Designing a minibinder against an archaeal VapC ribonuclease

The starting design was an 81-residue minibinder with two helices laid against a mostly helical patch of VapC, a ribonuclease from Archaea.

Target sequence: MKLFIDTNLFVYLLTKTPEDEKKIVTFYAELIENHDLYTSPLVLDETIHVAKKKYGVHYELSIEFIDEKVLPYVEVLPLTVFDYLTARLIITKYNLRPSDALHVAVIENNGLQAIVSEDEDFDVLPLKRVWLGD

Starting binder: MSSSSSDDEEREALKEMLEALIGILIRLLEKYLEAIKDYKRRKRENEDKEKVKKEFKKKMEKFGKKFELILFYIFSAAKRL

The binder's M17, I24, L69, I70 and Y73 formed a greasy core against a surface including the target's V25, Y28 and A29. Around it, binder residues E16, R27 and R80 made salt bridges to the target's K22, E33 and E21, respectively. All structures and binding effects here are computed estimates that experiments would have to confirm. Each candidate was compared with the working design, the best one up to that point.

My read on the first candidate, R27F with L69N, was a large predicted loss in affinity. The model could not place it reliably. Phenylalanine cannot keep the salt bridge to the target's E33, and polar asparagine seemed ill suited to leucine's place against the target's Y28, K69 and Y73.

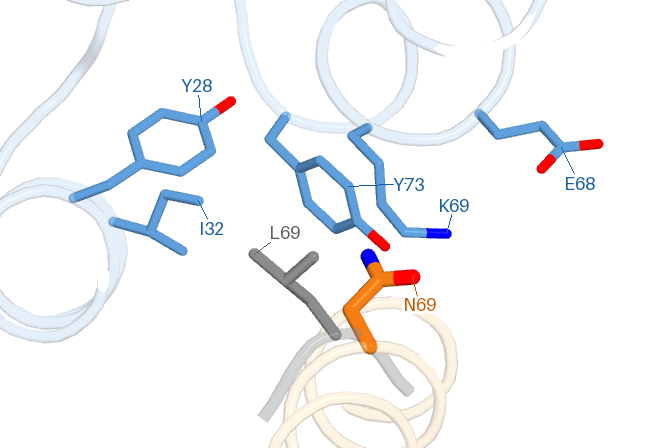
L69N overlaid on the earlier pose near target Y28, I32, K69 and Y73, with the old side chain gray, the new one orange and target residues blue. Each close-up shows one of several predicted models, with close polar atoms joined by dashes; a bond that most other predictions lack is treated as absent in the text.

With E16D, R27W and Y73F, predicted affinity fell steeply, and no dependable pose emerged. Tryptophan removed the charge facing the target's E33, while aspartate shortened the reach toward its K22. Y73F, beside the target's V25, could not be judged separately.

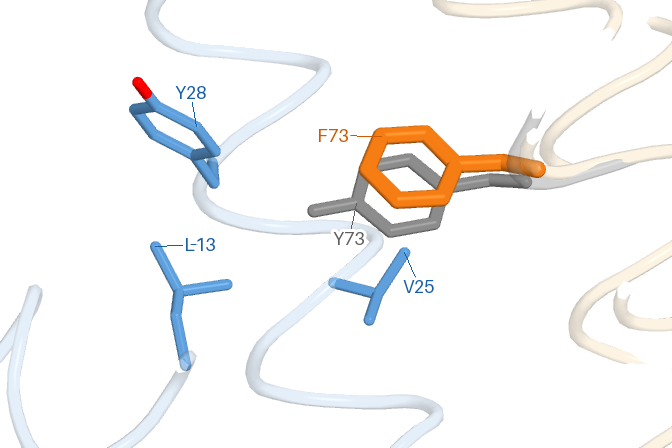
Y73F overlaid on the earlier pose, with target L13, V25 and Y28.

R27Q with K66F seemed to hurt modelled binding badly. The binder's position became uncertain. Glutamine is polar but cannot form a salt bridge, and phenylalanine cannot replace the hydrogen bond from the binder's K66 to the backbone of the target's I32.

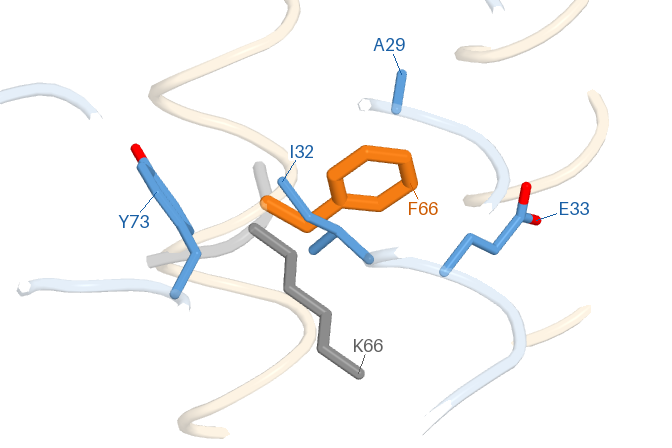
K66F with target A29, I32, E33 and Y73.

According to the model, M17Q, R27Y and I70M likely diminished binding severely. Again there was no trustworthy pose. Besides removing the arginine, this candidate put a polar amide by the target's V25 and a longer side chain against its A29, and any of these might have contributed.

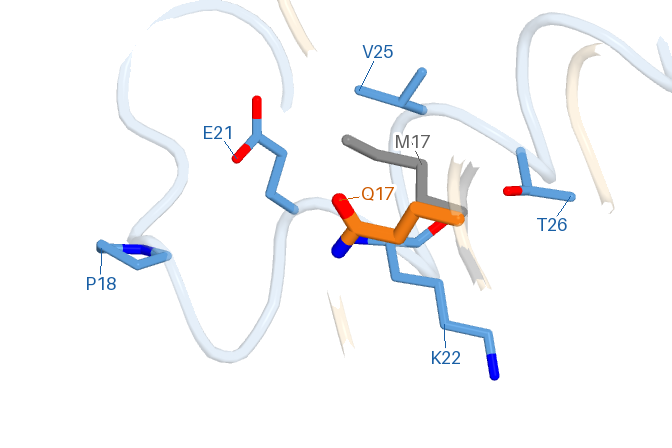
M17Q overlaid on the earlier pose, with target E21, K22 and V25.

M17L, Y73F and S76D came out as a probable gain in affinity. Leucine kept methionine's contacts with the target's E21, K22 and V25, and phenylalanine reached its Y28 as well as V25, plausibly tightening the core. The gain came even though D76 sat near the target's like-charged E21, the binder's L28 lost touch with target E33, and its K65 lost a contact with target P72 and a backbone hydrogen bond. All three mutations entered the working design, with their individual shares unknown.

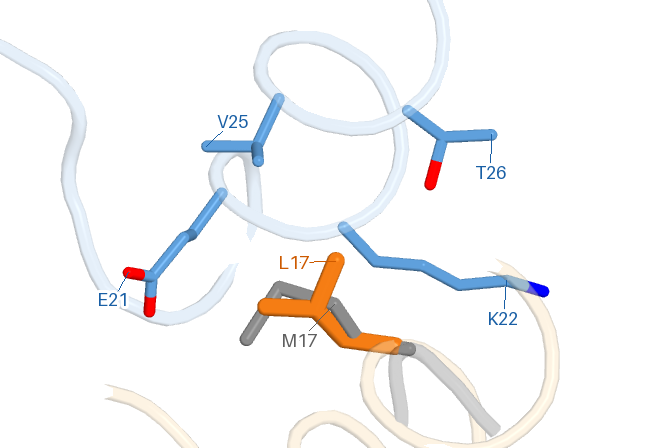
M17L with target E21, K22, V25 and T26.

Where M1N and A13D were made, computed affinity was essentially preserved. Position 1 stayed off the interface. D13 formed a salt bridge with the target's K22, but the binder's E16 stopped nestling against that lysine, perhaps an even trade. Neither mutation was kept.

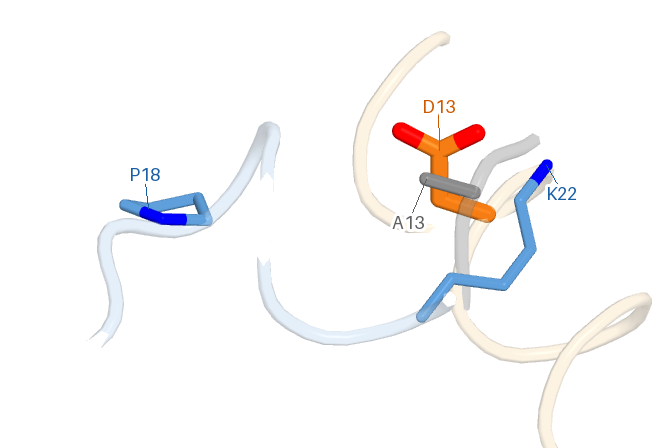
A13D with target P18 and K22.

E9K, A20I and E55D seemed to matter little for predicted binding. Positions 9 and 55 had no lasting hold on the target. Isoleucine met the target's K22 and T26, where alanine had only grazed T26, but the binder's E16 and I24 lost packing against target K22 and E30. The working design stayed unchanged.

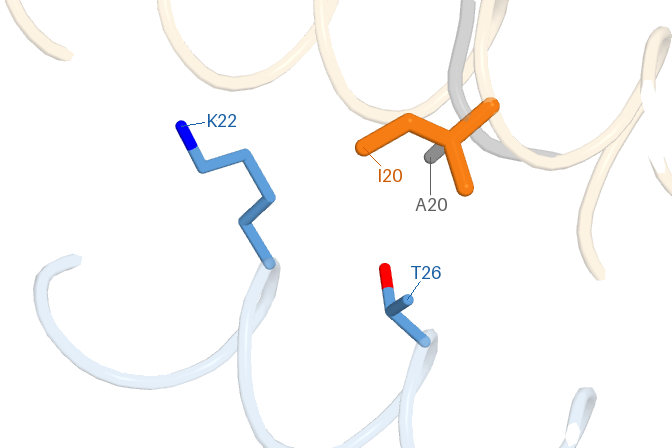
A20I with target K22 and T26.

The model suggested that L17F, R27K and K66I diminished binding. F17 touched the same residues as leucine, but K27 let go of the target's E33, and I66 could not hydrogen-bond to the backbone of its I32. The binder's E16 also lost its salt bridge. New packing nearby apparently did not make up for these polar contacts.

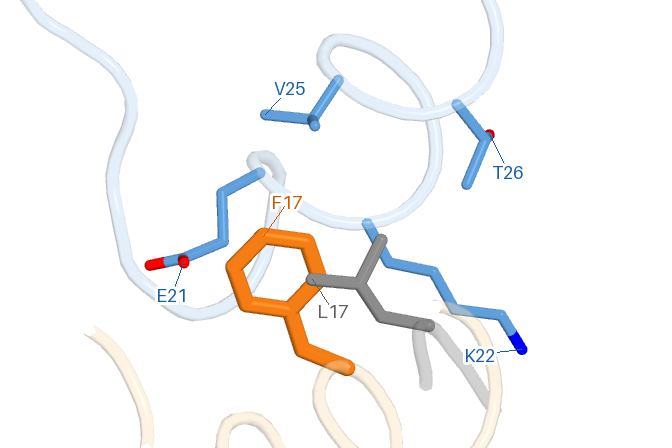
L17F with target E21, K22, V25 and T26.

For E10I with L69R, my read was a large predicted loss. Position 10 only brushed the target's P18 either way. Arginine stayed against the target's I32 and Y73 but lost Y28, and the binder's K31 gave up a hydrogen bond to the backbone of target E33. A charge in this greasy site was the likelier culprit.

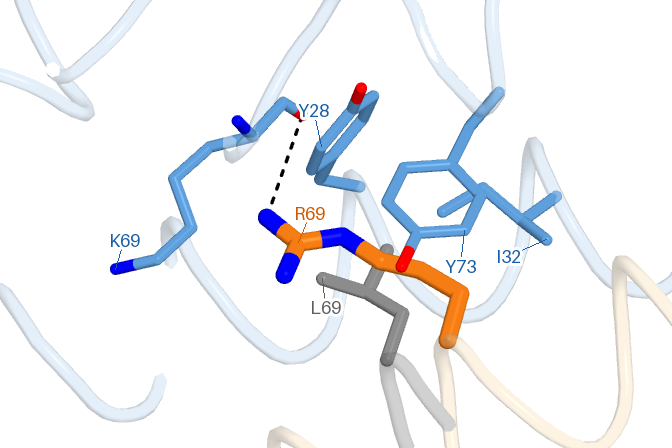
L69R with target Y28, I32, K69 and Y73.

Under L21A, L69N and F72W, computed affinity dropped sharply, leaving no credible pose. The binder's L21 had only skimmed the target's V25 and A29. Asparagine again put a polar group in the core, and tryptophan added bulk where F72 had leaned on the target's K69.

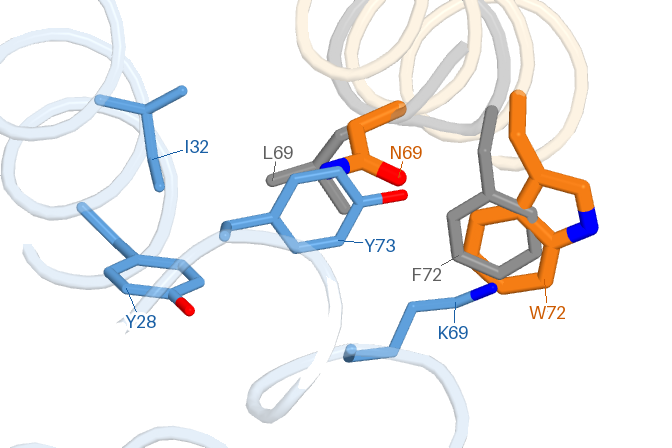
L69N and F72W overlaid on the earlier pose, with target Y28, I32, K69 and Y73.

R27M with L69V appeared very damaging to modelled binding, and the complex could not be placed with any certainty. Methionine has no charge to offer the target's E33. Valine is hydrophobic, but may have been too short to span the target's Y28, I32 and Y73.

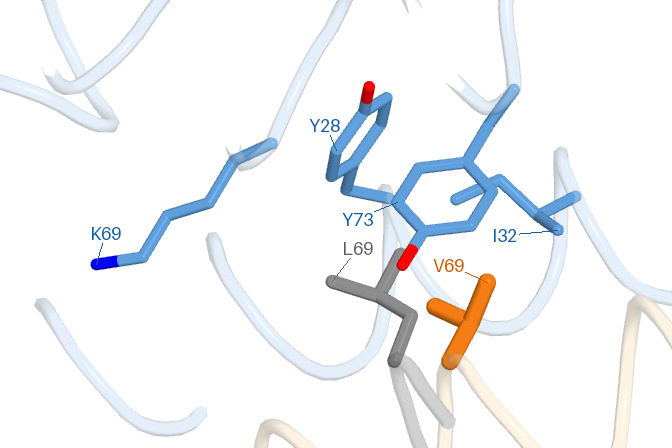
L69V with target Y28, I32, K69 and Y73.

By the model's account, K62Y, K65I and D76K greatly weakened binding. No reliable arrangement was found. K62Y removed a salt bridge to the target's D36, and K65I changed the side chain resting on its Y73. Any benefit from a positive charge near the target's E21 could not be seen.

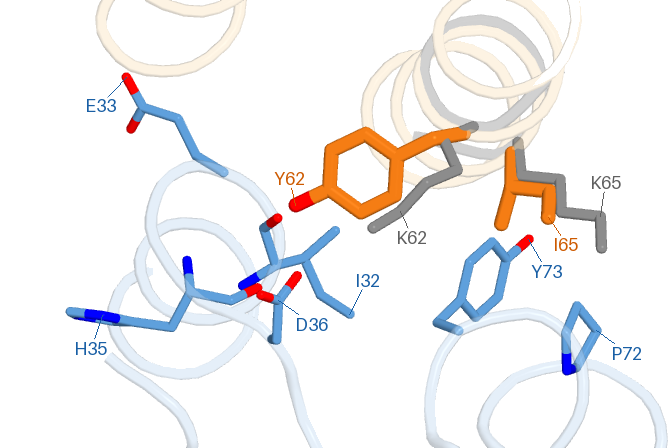
K65I and K62Y overlaid on the earlier pose, with target D36, P72 and Y73.

I read K31T with R80K as a large loss in predicted affinity. K80 kept the salt bridge to the target's E21. Short threonine, however, lost everything K31 had held: a salt bridge to the target's E33, and hydrogen bonds to that residue's backbone and to N34. The binder's L69 also shifted from target Y28 to K69. This pointed toward K31T, though it was not tested alone.

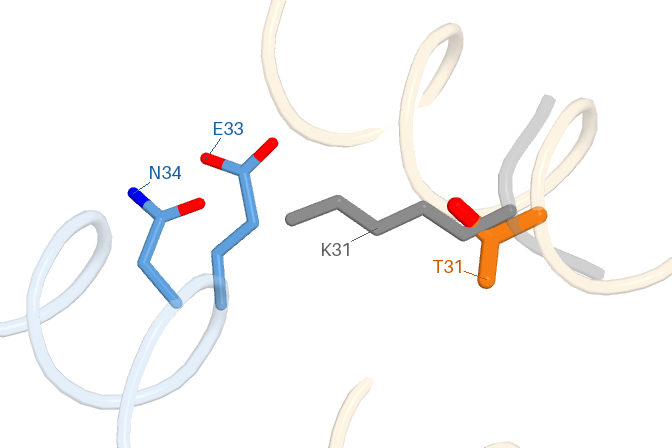
K31T with target E33 and N34.

With L14Y, R27Y and L69Y, expected affinity plunged and the pose was unresolved. The binder's L14 had been marginal, just reaching the target's E21. Losing the arginine's salt bridge and crowding leucine's core site with a ring were more plausible causes.

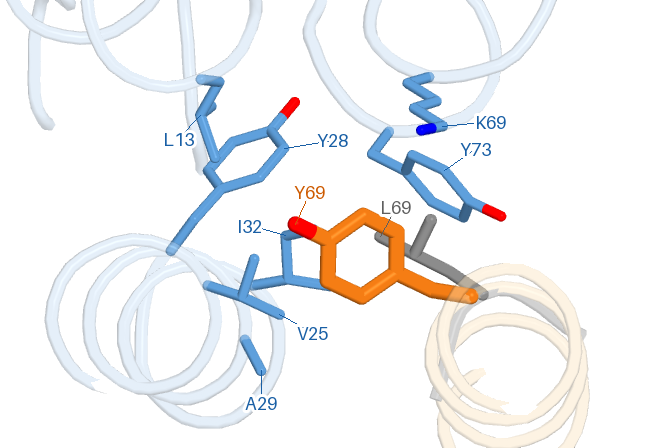
L69Y with target Y28, I32, K69 and Y73.

R27K with F73Y seemed to hurt computed binding. Lysine touched the target's E33 without forming a salt bridge, suggesting that charge alone could not replace arginine's reach and shape. The restored tyrosine kept the target's V25 but lost Y28, and the binder's I70 came away from target A29.

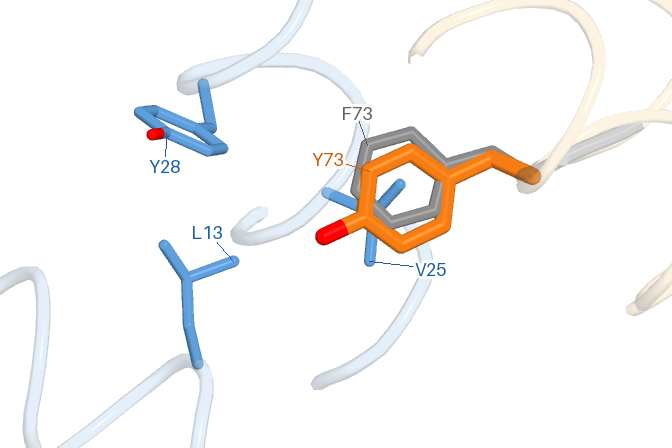
F73Y with target L13, V25 and Y28.

The model indicated that I24Y, L69Y and F73V cut binding drastically, and it found no convincing pose. The core probably no longer fitted, with larger rings facing the target's A29 and I32 and a small valine left to cover its V25 and Y28.

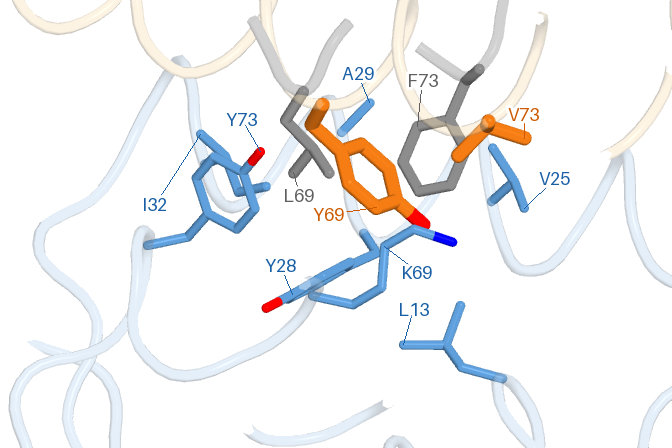
L69Y and F73V with target V25, Y28, I32 and Y73.

L14W, K65M and F72N amounted to a large predicted loss, also without a settled pose. The binder's K65 had rested on the target's Y73, and its F72 on the target's K69. Asparagine offers much less surface than phenylalanine, but the contacts could not single out a cause.

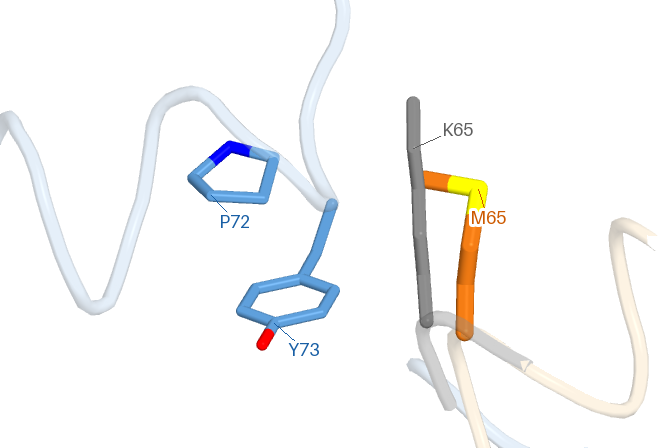
K65M with target P72 and Y73.

Where A20I and L29Y were made, predicted affinity climbed. Isoleucine turned a glancing contact with the target's T26 into proper packing, while binder position 29 stayed clear of the target. Since A20I had appeared earlier in a neutral candidate, its effect may depend on its companions, or Y29 may have helped indirectly. Both mutations joined the working design.

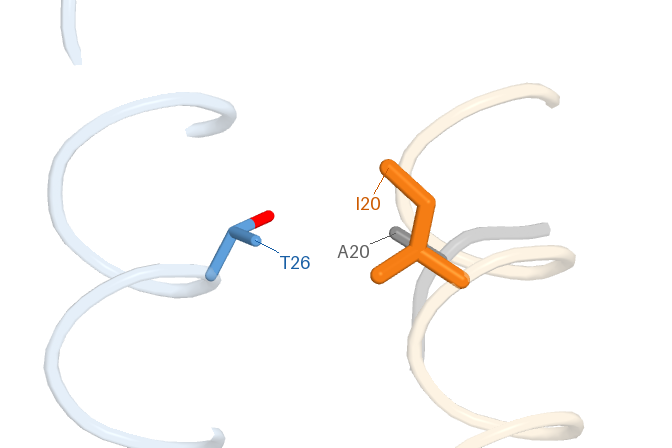
A20I with target T26.

E10D, E68K and R80Y seemed to cost a great deal of modelled binding. The shorter D10 loosened contact with the target's P18, K68 lost glutamate's hydrogen bond to the target's Y73, and Y80 abandoned the salt bridge to its E21. The combined losses at the rim probably explained the drop.

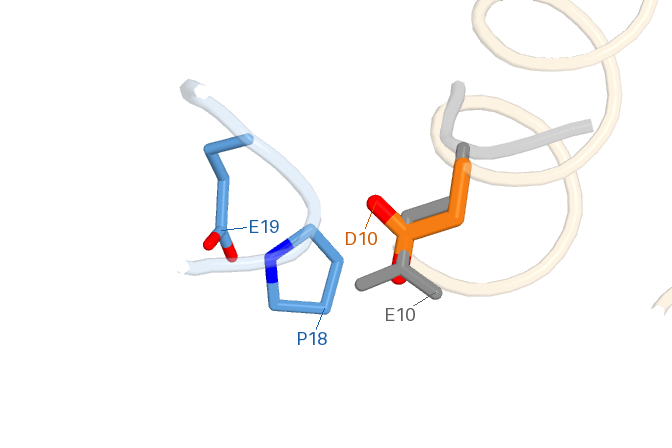
E10D with target P18 and E19.

The best design overall carried M17L, A20I, L29Y, Y73F and S76D. It was predicted to bind far better than the start, with a confidently modelled interface.

Final binder: MSSSSSDDEEREALKELLEILIGILIRLYEKYLEAIKDYKRRKRENEDKEKVKKEFKKKMEKFGKKFELILFFIFDAAKRL

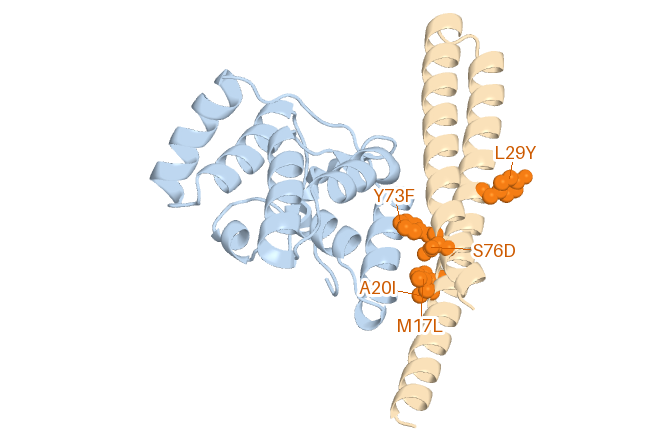
The final complex, with the target pale blue, the binder pale orange and side chains that differ from the start as orange spheres.

For this target, the predictions favor a snug hydrophobic core: binder L17 and F73 at the target's V25, I20 at T26, I24 and I70 at A29, L69 across Y28, I32 and Y73, and F72 at K69. At the rim they favor long, positive side chains, with binder R27 and K31 at the target's E33, K62 at D36, K66 at the I32 backbone and R80 at E21. Acidic E16 and E68 complete the rim at the target's K22 and Y73.

The predictions argue against polar, charged, smaller or bulkier replacements for the binder's L69, against shortening K31, and against replacing R27, even with lysine. Because mutations always came in groups, these preferences are inferences, best supported at positions 27 and 69, where every candidate that changed them was predicted to bind less well.